Biochemist: Which surface of the target does this nanobody cover?

Structural biologist: The target is a nucleoside 2-deoxyribosyltransferase from Alphaproteobacteria, and the binder lies across a helix, the following loop and a strand. Every structure and binding verdict here comes from computation, not experiment.

Biochemist: Here are the sequences, numbered sequentially rather than by an antibody scheme.

Target: MRIYLSGPISGASCEEIADWRMQAAAMLPAGVDVYDPASSPYDAELASDVPKTPSAALARLMHGRLVVDRNKHIIQSSDVMLANFLHSDRASIGSIGEIFWANAFRIPIVIVREQSGNVHDHAMLNAIASVVTSSLEGGCEAALNILGTDARVGGHG

Starting binder: DVQLVESGGGLVQPGGSLRLSCAYSGSTSTLLAMDWYRQAPGKERELVAGIILVGPDGADSTNYADSVKGRFTISRDSAKNTVYLQMNSLKPEDTAVYYCNARYWDGFITRDYWGQGTQVTVSS

Predicted complex (target, then binder):
Amino acid sequence: MRIYLSGPISGASCEEIADWRMQAAAMLPAGVDVYDPASSPYDAELASDVPKTPSAALARLMHGRLVVDRNKHIIQSSDVMLANFLHSDRASIGSIGEIFWANAFRIPIVIVREQSGNVHDHAMLNAIASVVTSSLEGGCEAALNILGTDARVGGHG
Amino acid sequence: DVQLVESGGGLVQPGGSLRLSCAYSGSTSTLLAMDWYRQAPGKERELVAGIILVGPDGADSTNYADSVKGRFTISRDSAKNTVYLQMNSLKPEDTAVYYCNARYWDGFITRDYWGQGTQVTVSS
Repeated sequence: MRIYLSGPISGASCEEIADWRMQAAAMLPAGVDVYDPASSPYDAELASDVPKTPSAALARLMHGRLVVDRNKHIIQSSDVMLANFLHSDRASIGSIGEIFWANAFRIPIVIVREQSGNVHDHAMLNAIASVVTSSLEGGCEAALNILGTDARVGGHG
Repeated sequence: DVQLVESGGGLVQPGGSLRLSCAYSGSTSTLLAMDWYRQAPGKERELVAGIILVGPDGADSTNYADSVKGRFTISRDSAKNTVYLQMNSLKPEDTAVYYCNARYWDGFITRDYWGQGTQVTVSS
């Protein structure tokens, strides 16, 4: 069983991007695979070194296309999407696009965000989410319930 | 490849104690969590205790099944790359094969690794 992690990348530090994703991955039990393409080794540093023959603009476009195609493929093979928008003050175009791919592929979507005041509190996102929760722990719990796996997250701690 | 070596199982009387060990090695990937599972004959494998190593404050976070709370303690010795399960006040219901699981982050996906299991038998 596979969970795809989605969330903002633009405007976040590398530590901010990785921290909640590793915490989510650690809270989920054995037998649940977690994909996080934002932690992929195919980051912008690799792309900036490789495309020396095309113009910088063309090379950037080709890299973005490969990232889009890769992520779409991984989402299509996933069983649940966990989208985390906690502490997000700008609309994440990339994560919203990934959510609509998941919806088109009929993959259940768990959204994690503040109950009010989050820019992603939007009628279209609310309509396609299977669950909206207000904590990362609650999001992991909801994803496990959708998979039919016993919840291990949020033990009495 | 990651390797897990379990030890410390055996036969013990009700009310007795055992300490299970799980030594891990062989990866440059980030270790996220270590868990102990158990499987009694005819039952599904169940989580007994877990330790999360990537907590927000850098401190390890532990969790326990209700059936073992107050009797079992999971701990880690990072210098020895070993996780322990101290089992006190053992009951016949604790009889099972105990499995160590290590959950790693290999850069973009989680990987689970399992030990071979160690038998714990609680009987008079």

What does the binder's CDR3 edit Asn101Ser do?

Structural biologist: It gives a predicted gain and becomes the parent, the design that further edits build on. Asn101 only grazes the target's Ala30, serine makes no lasting contact, and binder Ile109 leaves target Tyr35, so the contacts don't explain the gain.

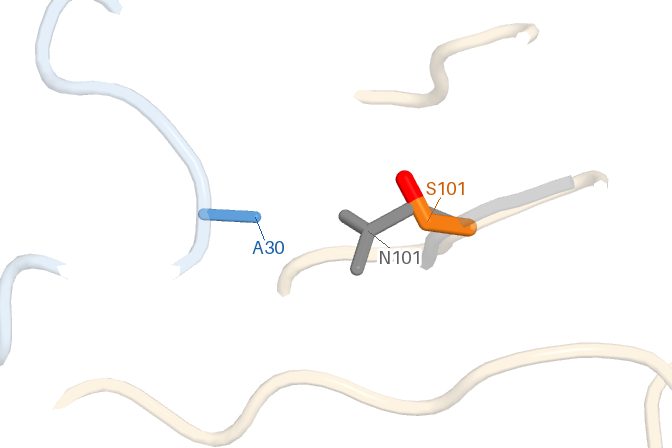
Asn101Ser near target Ala30, with the old side chain gray, the new one orange and target residues blue. These views use one predicted model apiece and draw its polar contacts as dashes; only those that persist from model to model count as bonds in the text.

Biochemist: What about Leu32Asn in CDR1 with Pro56Ser in CDR2?

Structural biologist: That variant is a far poorer predicted binder, with no reliable placement on the target. In the parent, Leu32 rests against the target helix at Met22, Ala25 and Ala26, and Pro56 against Gln23. Polar asparagine probably suits that greasy patch badly, though either edit could be responsible.

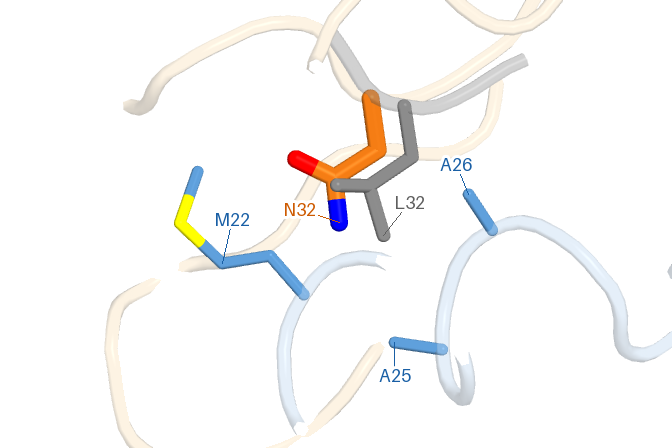
Leu32Asn beside target Met22, Ala25 and Ala26.

Biochemist: And Arg103Met with Trp105Thr, both in CDR3?

Structural biologist: A large predicted loss, and the binding position becomes uncertain. Arg103 normally hydrogen-bonds to the target backbone at Ala25, Leu28, Pro29 and Val32, which methionine's side chain cannot do. Trp105 covers target Met22, Ala25, Asp36 and Ser39, a broad area for little threonine. Either loss could matter.

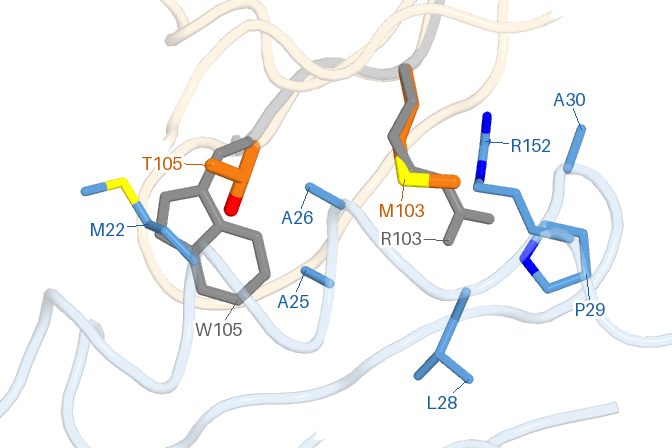
Arg103Met and Trp105Thr laid onto the parent's pose, near target Met22, Ala25, Leu28 and Pro29.

Biochemist: How does Gly55Asp in CDR2 fare?

Structural biologist: It is predicted to bind worse. Neither residue keeps a contact with the target. Elsewhere, binder Thr30 leaves target Met22, and Ile109 replaces Phe108 against target Tyr35. The effect may be indirect, but its cause is unclear.

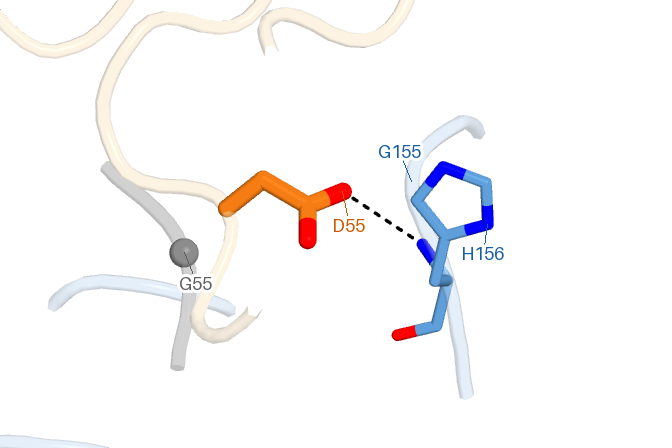
Gly55Asp with target Gly155 and His156.

Biochemist: What happens with Ser101Thr and Phe108Gln in CDR3?

Structural biologist: The modelled interface improves, making this the parent. Position 101 still has no stable contact. Gln108 gives up the ring's packing against target Tyr35, Ser39 and Ser40 but keeps the main-chain hydrogen bond to Asp36. The ring seems dispensable, although the contacts reveal no source for the gain.

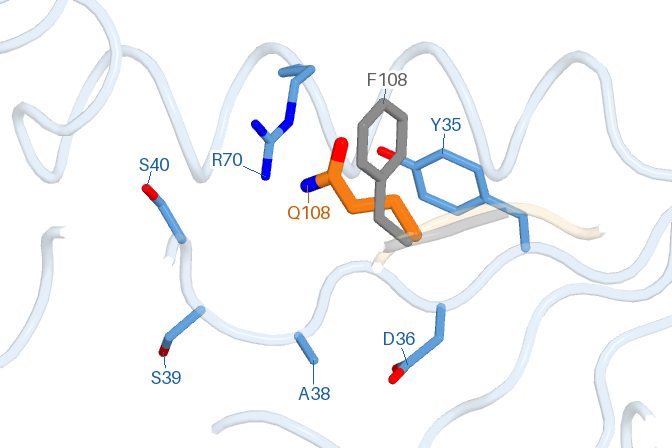
Phe108Gln near target Tyr35, Asp36, Ser39 and Ser40.

Biochemist: And Gln108Ile with Thr110Ser, further along that loop?

Structural biologist: Together they are predicted to diminish binding. Ile108 keeps the bond to Asp36 and adds contact with target Ser40. Ser110 keeps its hydrogen bonds to target Val34 but stops packing against it. Threonine's missing methyl group is a plausible cause, though not an isolated one.

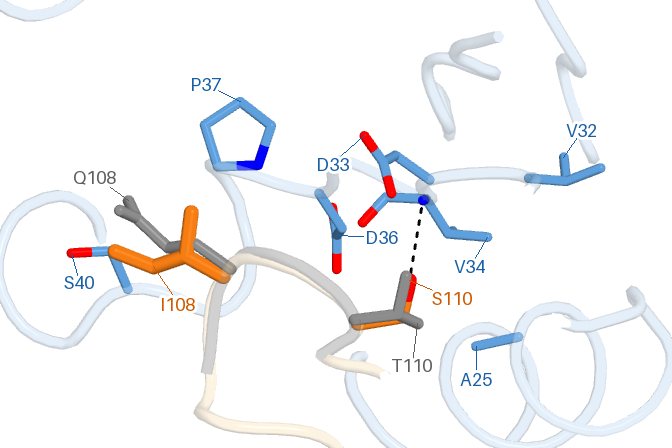
Gln108Ile and Thr110Ser with target Val34, Asp36 and Ser40.

Biochemist: What about Gln108Phe with Asp112Asn, also in CDR3?

Structural biologist: This is a much poorer predicted binder, without a dependable pose. The parent's Asp112 lies against target Ala30 and hydrogen-bonds to the Gly31 backbone, despite the like charge of nearby Asp33. Earlier parents accommodate Phe108, so suspicion falls on Asn112, but that is an inference.

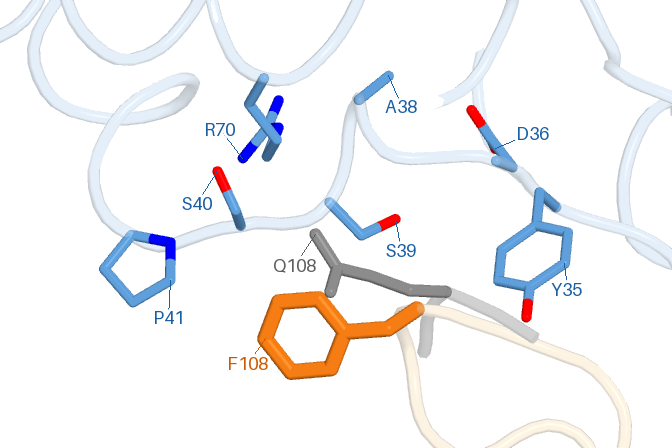
Gln108Phe near target Tyr35, Asp36 and Ser40.

Biochemist: How about Gly55Thr in CDR2 with Ile109Arg in CDR3?

Structural biologist: The pair is predicted to boost binding, and both edits carry forward. Arg109 packs against target Tyr35 as isoleucine does, and its polar tip adds a hydrogen bond. Thr55 brushes target Gln23, while neighbouring Val54 now settles against that residue. Either site could supply the benefit.

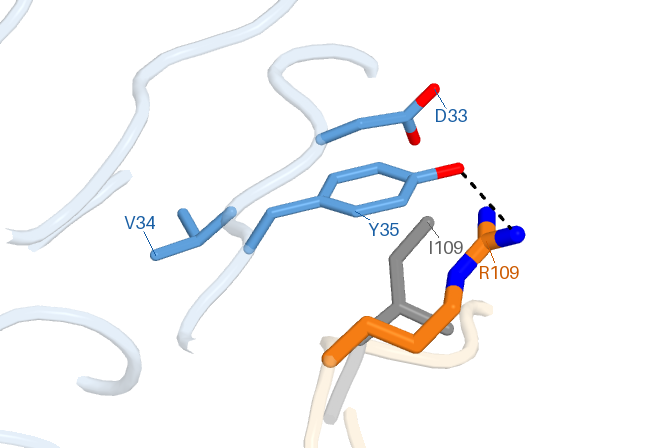
Ile109Arg beside target Asp33, Val34 and Tyr35.

Biochemist: What does Gln108Phe do alone on this parent?

Structural biologist: Predicted binding is about the same, so the parent stays. The ring trades glutamine's contact with target Ser40 for Tyr35, Pro37, Arg70 and Ile74, and the main-chain bond to Asp36 persists. Touching more residues need not improve a design.

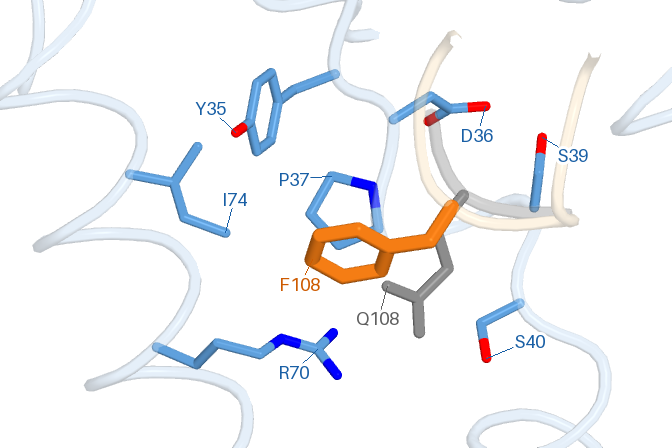
Gln108Phe among target Tyr35, Pro37, Arg70 and Ile74.

Biochemist: And Pro56Lys together with Gln108Phe?

Structural biologist: There is no appreciable predicted change. Phe108 makes the same contacts as before. Lys56 exchanges proline's contact with target Gln23 for packing on Glu16 and a main-chain hydrogen bond to Ile17. Proline therefore looks replaceable, which points tentatively to Leu32Asn in the earlier pair with Pro56Ser.

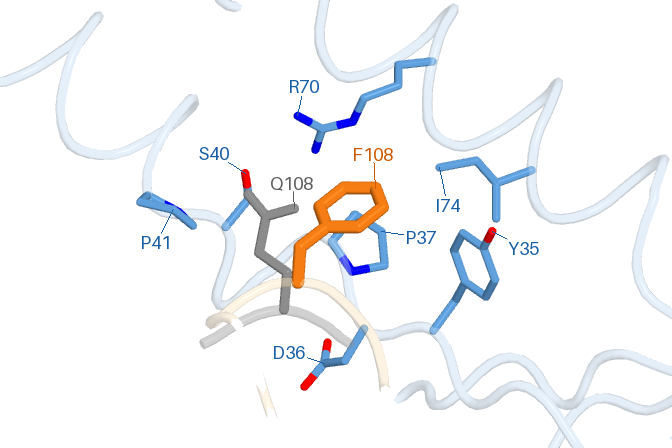
Gln108Phe with target Tyr35, Asp36, Pro37, Arg70 and Ile74.

Biochemist: What about Thr101Ser?

Structural biologist: The modelled interface holds level, and Thr101 stays. Both side chains merely skim target Ala30, so the methyl group appears to matter little here.

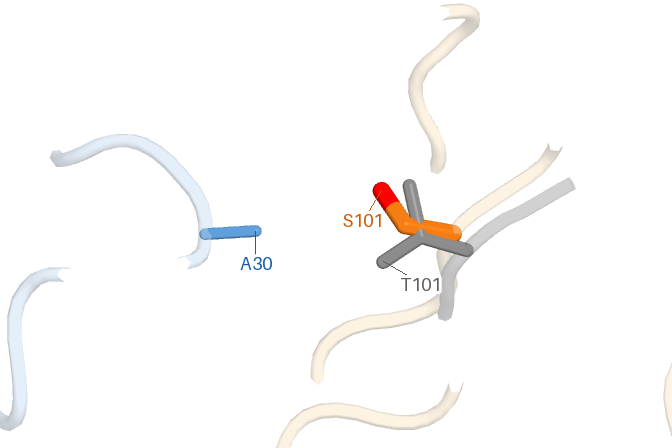
Thr101Ser near target Ala30.

Biochemist: How do Trp105Leu and Thr110Ser fare together?

Structural biologist: The modelled interface deteriorates sharply. Trp105 spans target Met22, Ala25, Val34 and Asp36, whereas leucine scarcely reaches Met22. Ser110 holds Val34 but loses Ala25, and Arg109 loses its hydrogen bond to Tyr35. New Gln108 contacts with target Tyr35, Asp36 and Pro37 don't compensate. Leucine is probably too small to bridge helix and strand, though serine may share the blame.

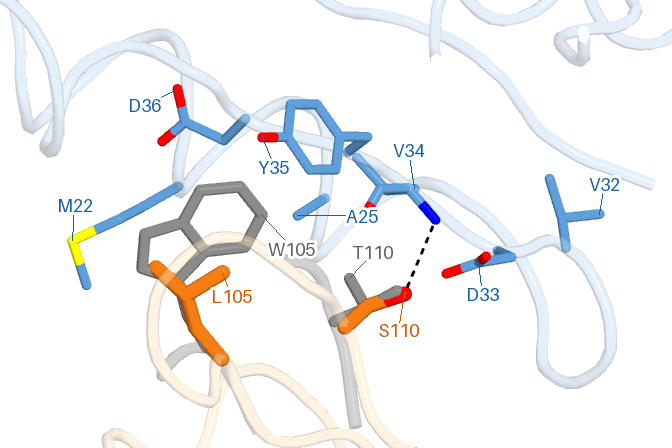
Trp105Leu and Thr110Ser with target Met22, Ala25, Val34 and Asp36.

Biochemist: And Leu32Phe with Thr110Ser?

Structural biologist: That variant is predicted to bind worse. Phe32 touches the same helix residues as leucine. Ser110 again loses target Ala25, and it gains a hydrogen bond to the Val32 backbone while Arg103 loses its own. Arg103 also nears the like-charged target Arg152, and binder Ile52 and Val54 leave Met27 and Gln23. The bulkier ring may shift the binder, but the edits can't be separated.

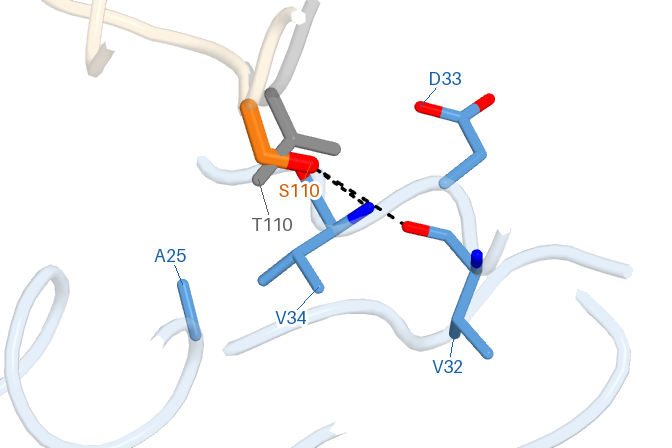
Thr110Ser beside target Ala25, Val32 and Val34.

Biochemist: What does Gln108Ala do?

Structural biologist: It leaves predicted binding essentially unchanged, and the parent stands. Alanine loses target Ser40 but retains the bond to Asp36. With alanine, glutamine and phenylalanine all comparable, this position seems to work mainly through its backbone.

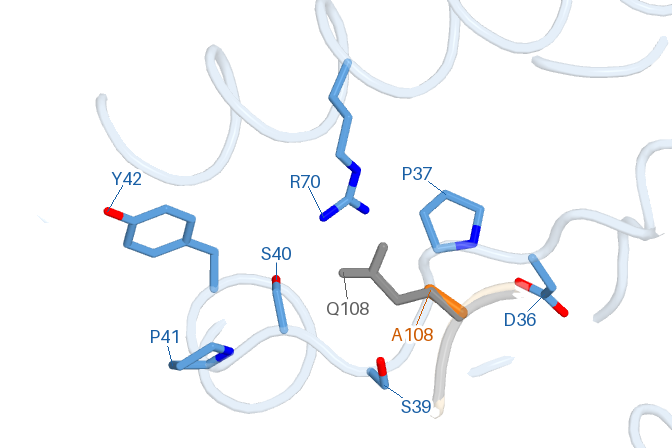
Gln108Ala near target Asp36 and Ser40.

Biochemist: What about Asp112Tyr?

Structural biologist: It brings a large predicted loss. Tyrosine gives up the bond to target Gly31, packs against Ala30 and Val32, and hydrogen-bonds to the Pro29 and Val32 backbone. Arg103 loses those two partners and Ala25, bonding to Ala26 instead. Tyrosine seems to displace the arginine, which aspartate's charge may ordinarily help to position.

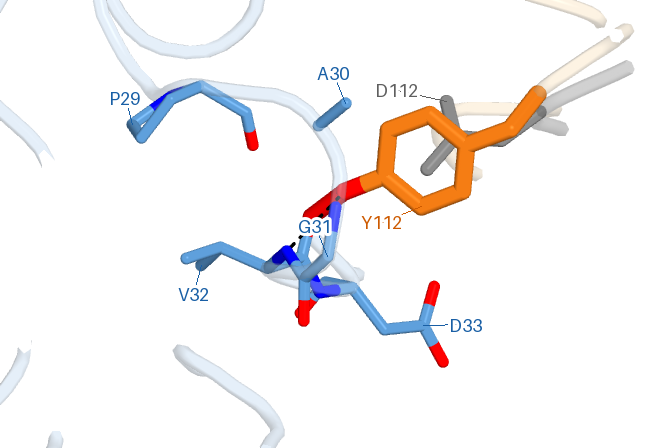
Asp112Tyr at target Pro29, Ala30, Gly31 and Val32.

Biochemist: And Arg103Glu?

Structural biologist: It is predicted to bind far worse, with no trustworthy pose. Arginine can donate hydrogen bonds to the backbone carbonyls where the target helix ends, at Ala25, Leu28, Pro29 and Val32. Glutamate, like methionine, offers no such donors, and its negative charge probably suits those oxygens poorly.

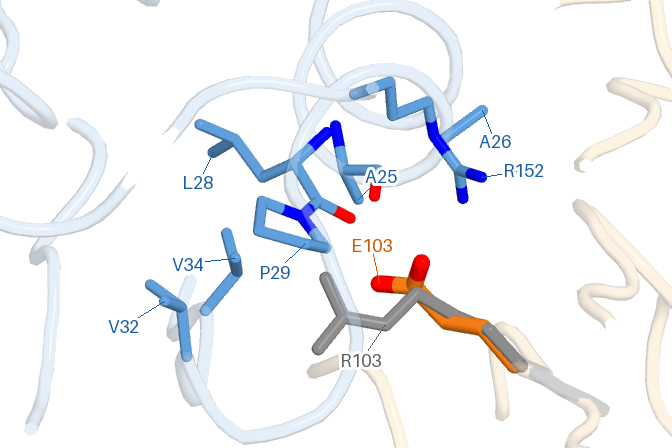
Arg103Glu laid onto the parent's pose, near target Ala25, Leu28, Pro29 and Val32.

Biochemist: Which design is best overall?

Structural biologist: The one carrying Gly55Thr, Asn101Thr, Phe108Gln and Ile109Arg. It is a far better predicted binder than the start, with a confidently modelled interface.

Final binder: DVQLVESGGGLVQPGGSLRLSCAYSGSTSTLLAMDWYRQAPGKERELVAGIILVTPDGADSTNYADSVKGRFTISRDSAKNTVYLQMNSLKPEDTAVYYCTARYWDGQRTRDYWGQGTQVTVSS

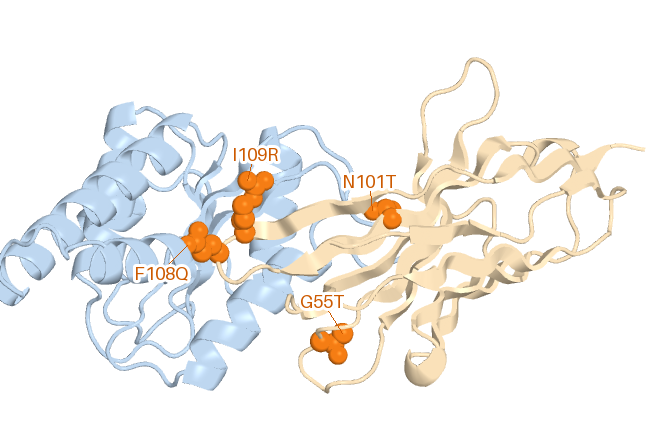
The final complex, with the target pale blue, the binder pale orange and side chains that differ from the start as orange spheres.

Biochemist: So what does this target want from a binder?

Structural biologist: The predictions favor Arg103 donating hydrogen bonds to the target's helix end and loop, with Asp112 on that same loop. Single edits support both. Paired edits suggest keeping hydrophobic Leu32 on the helix, a broad Trp105 between helix and strand, and Thr110 for both packing and hydrogen bonding at target Val34. Arg109 suits target Tyr35, though it shares its credit with Thr55. Binder Asp35 forms a salt bridge with target Arg152, but no variant tests it.

Position 108 needs its backbone bond to target Asp36 more than any particular side chain, and 101 accepts serine or threonine. The predictions argue against losing the donors at 103, replacing Asp112, placing aspartate at 55 and, less certainly, shrinking 105 or 110 or making 32 polar.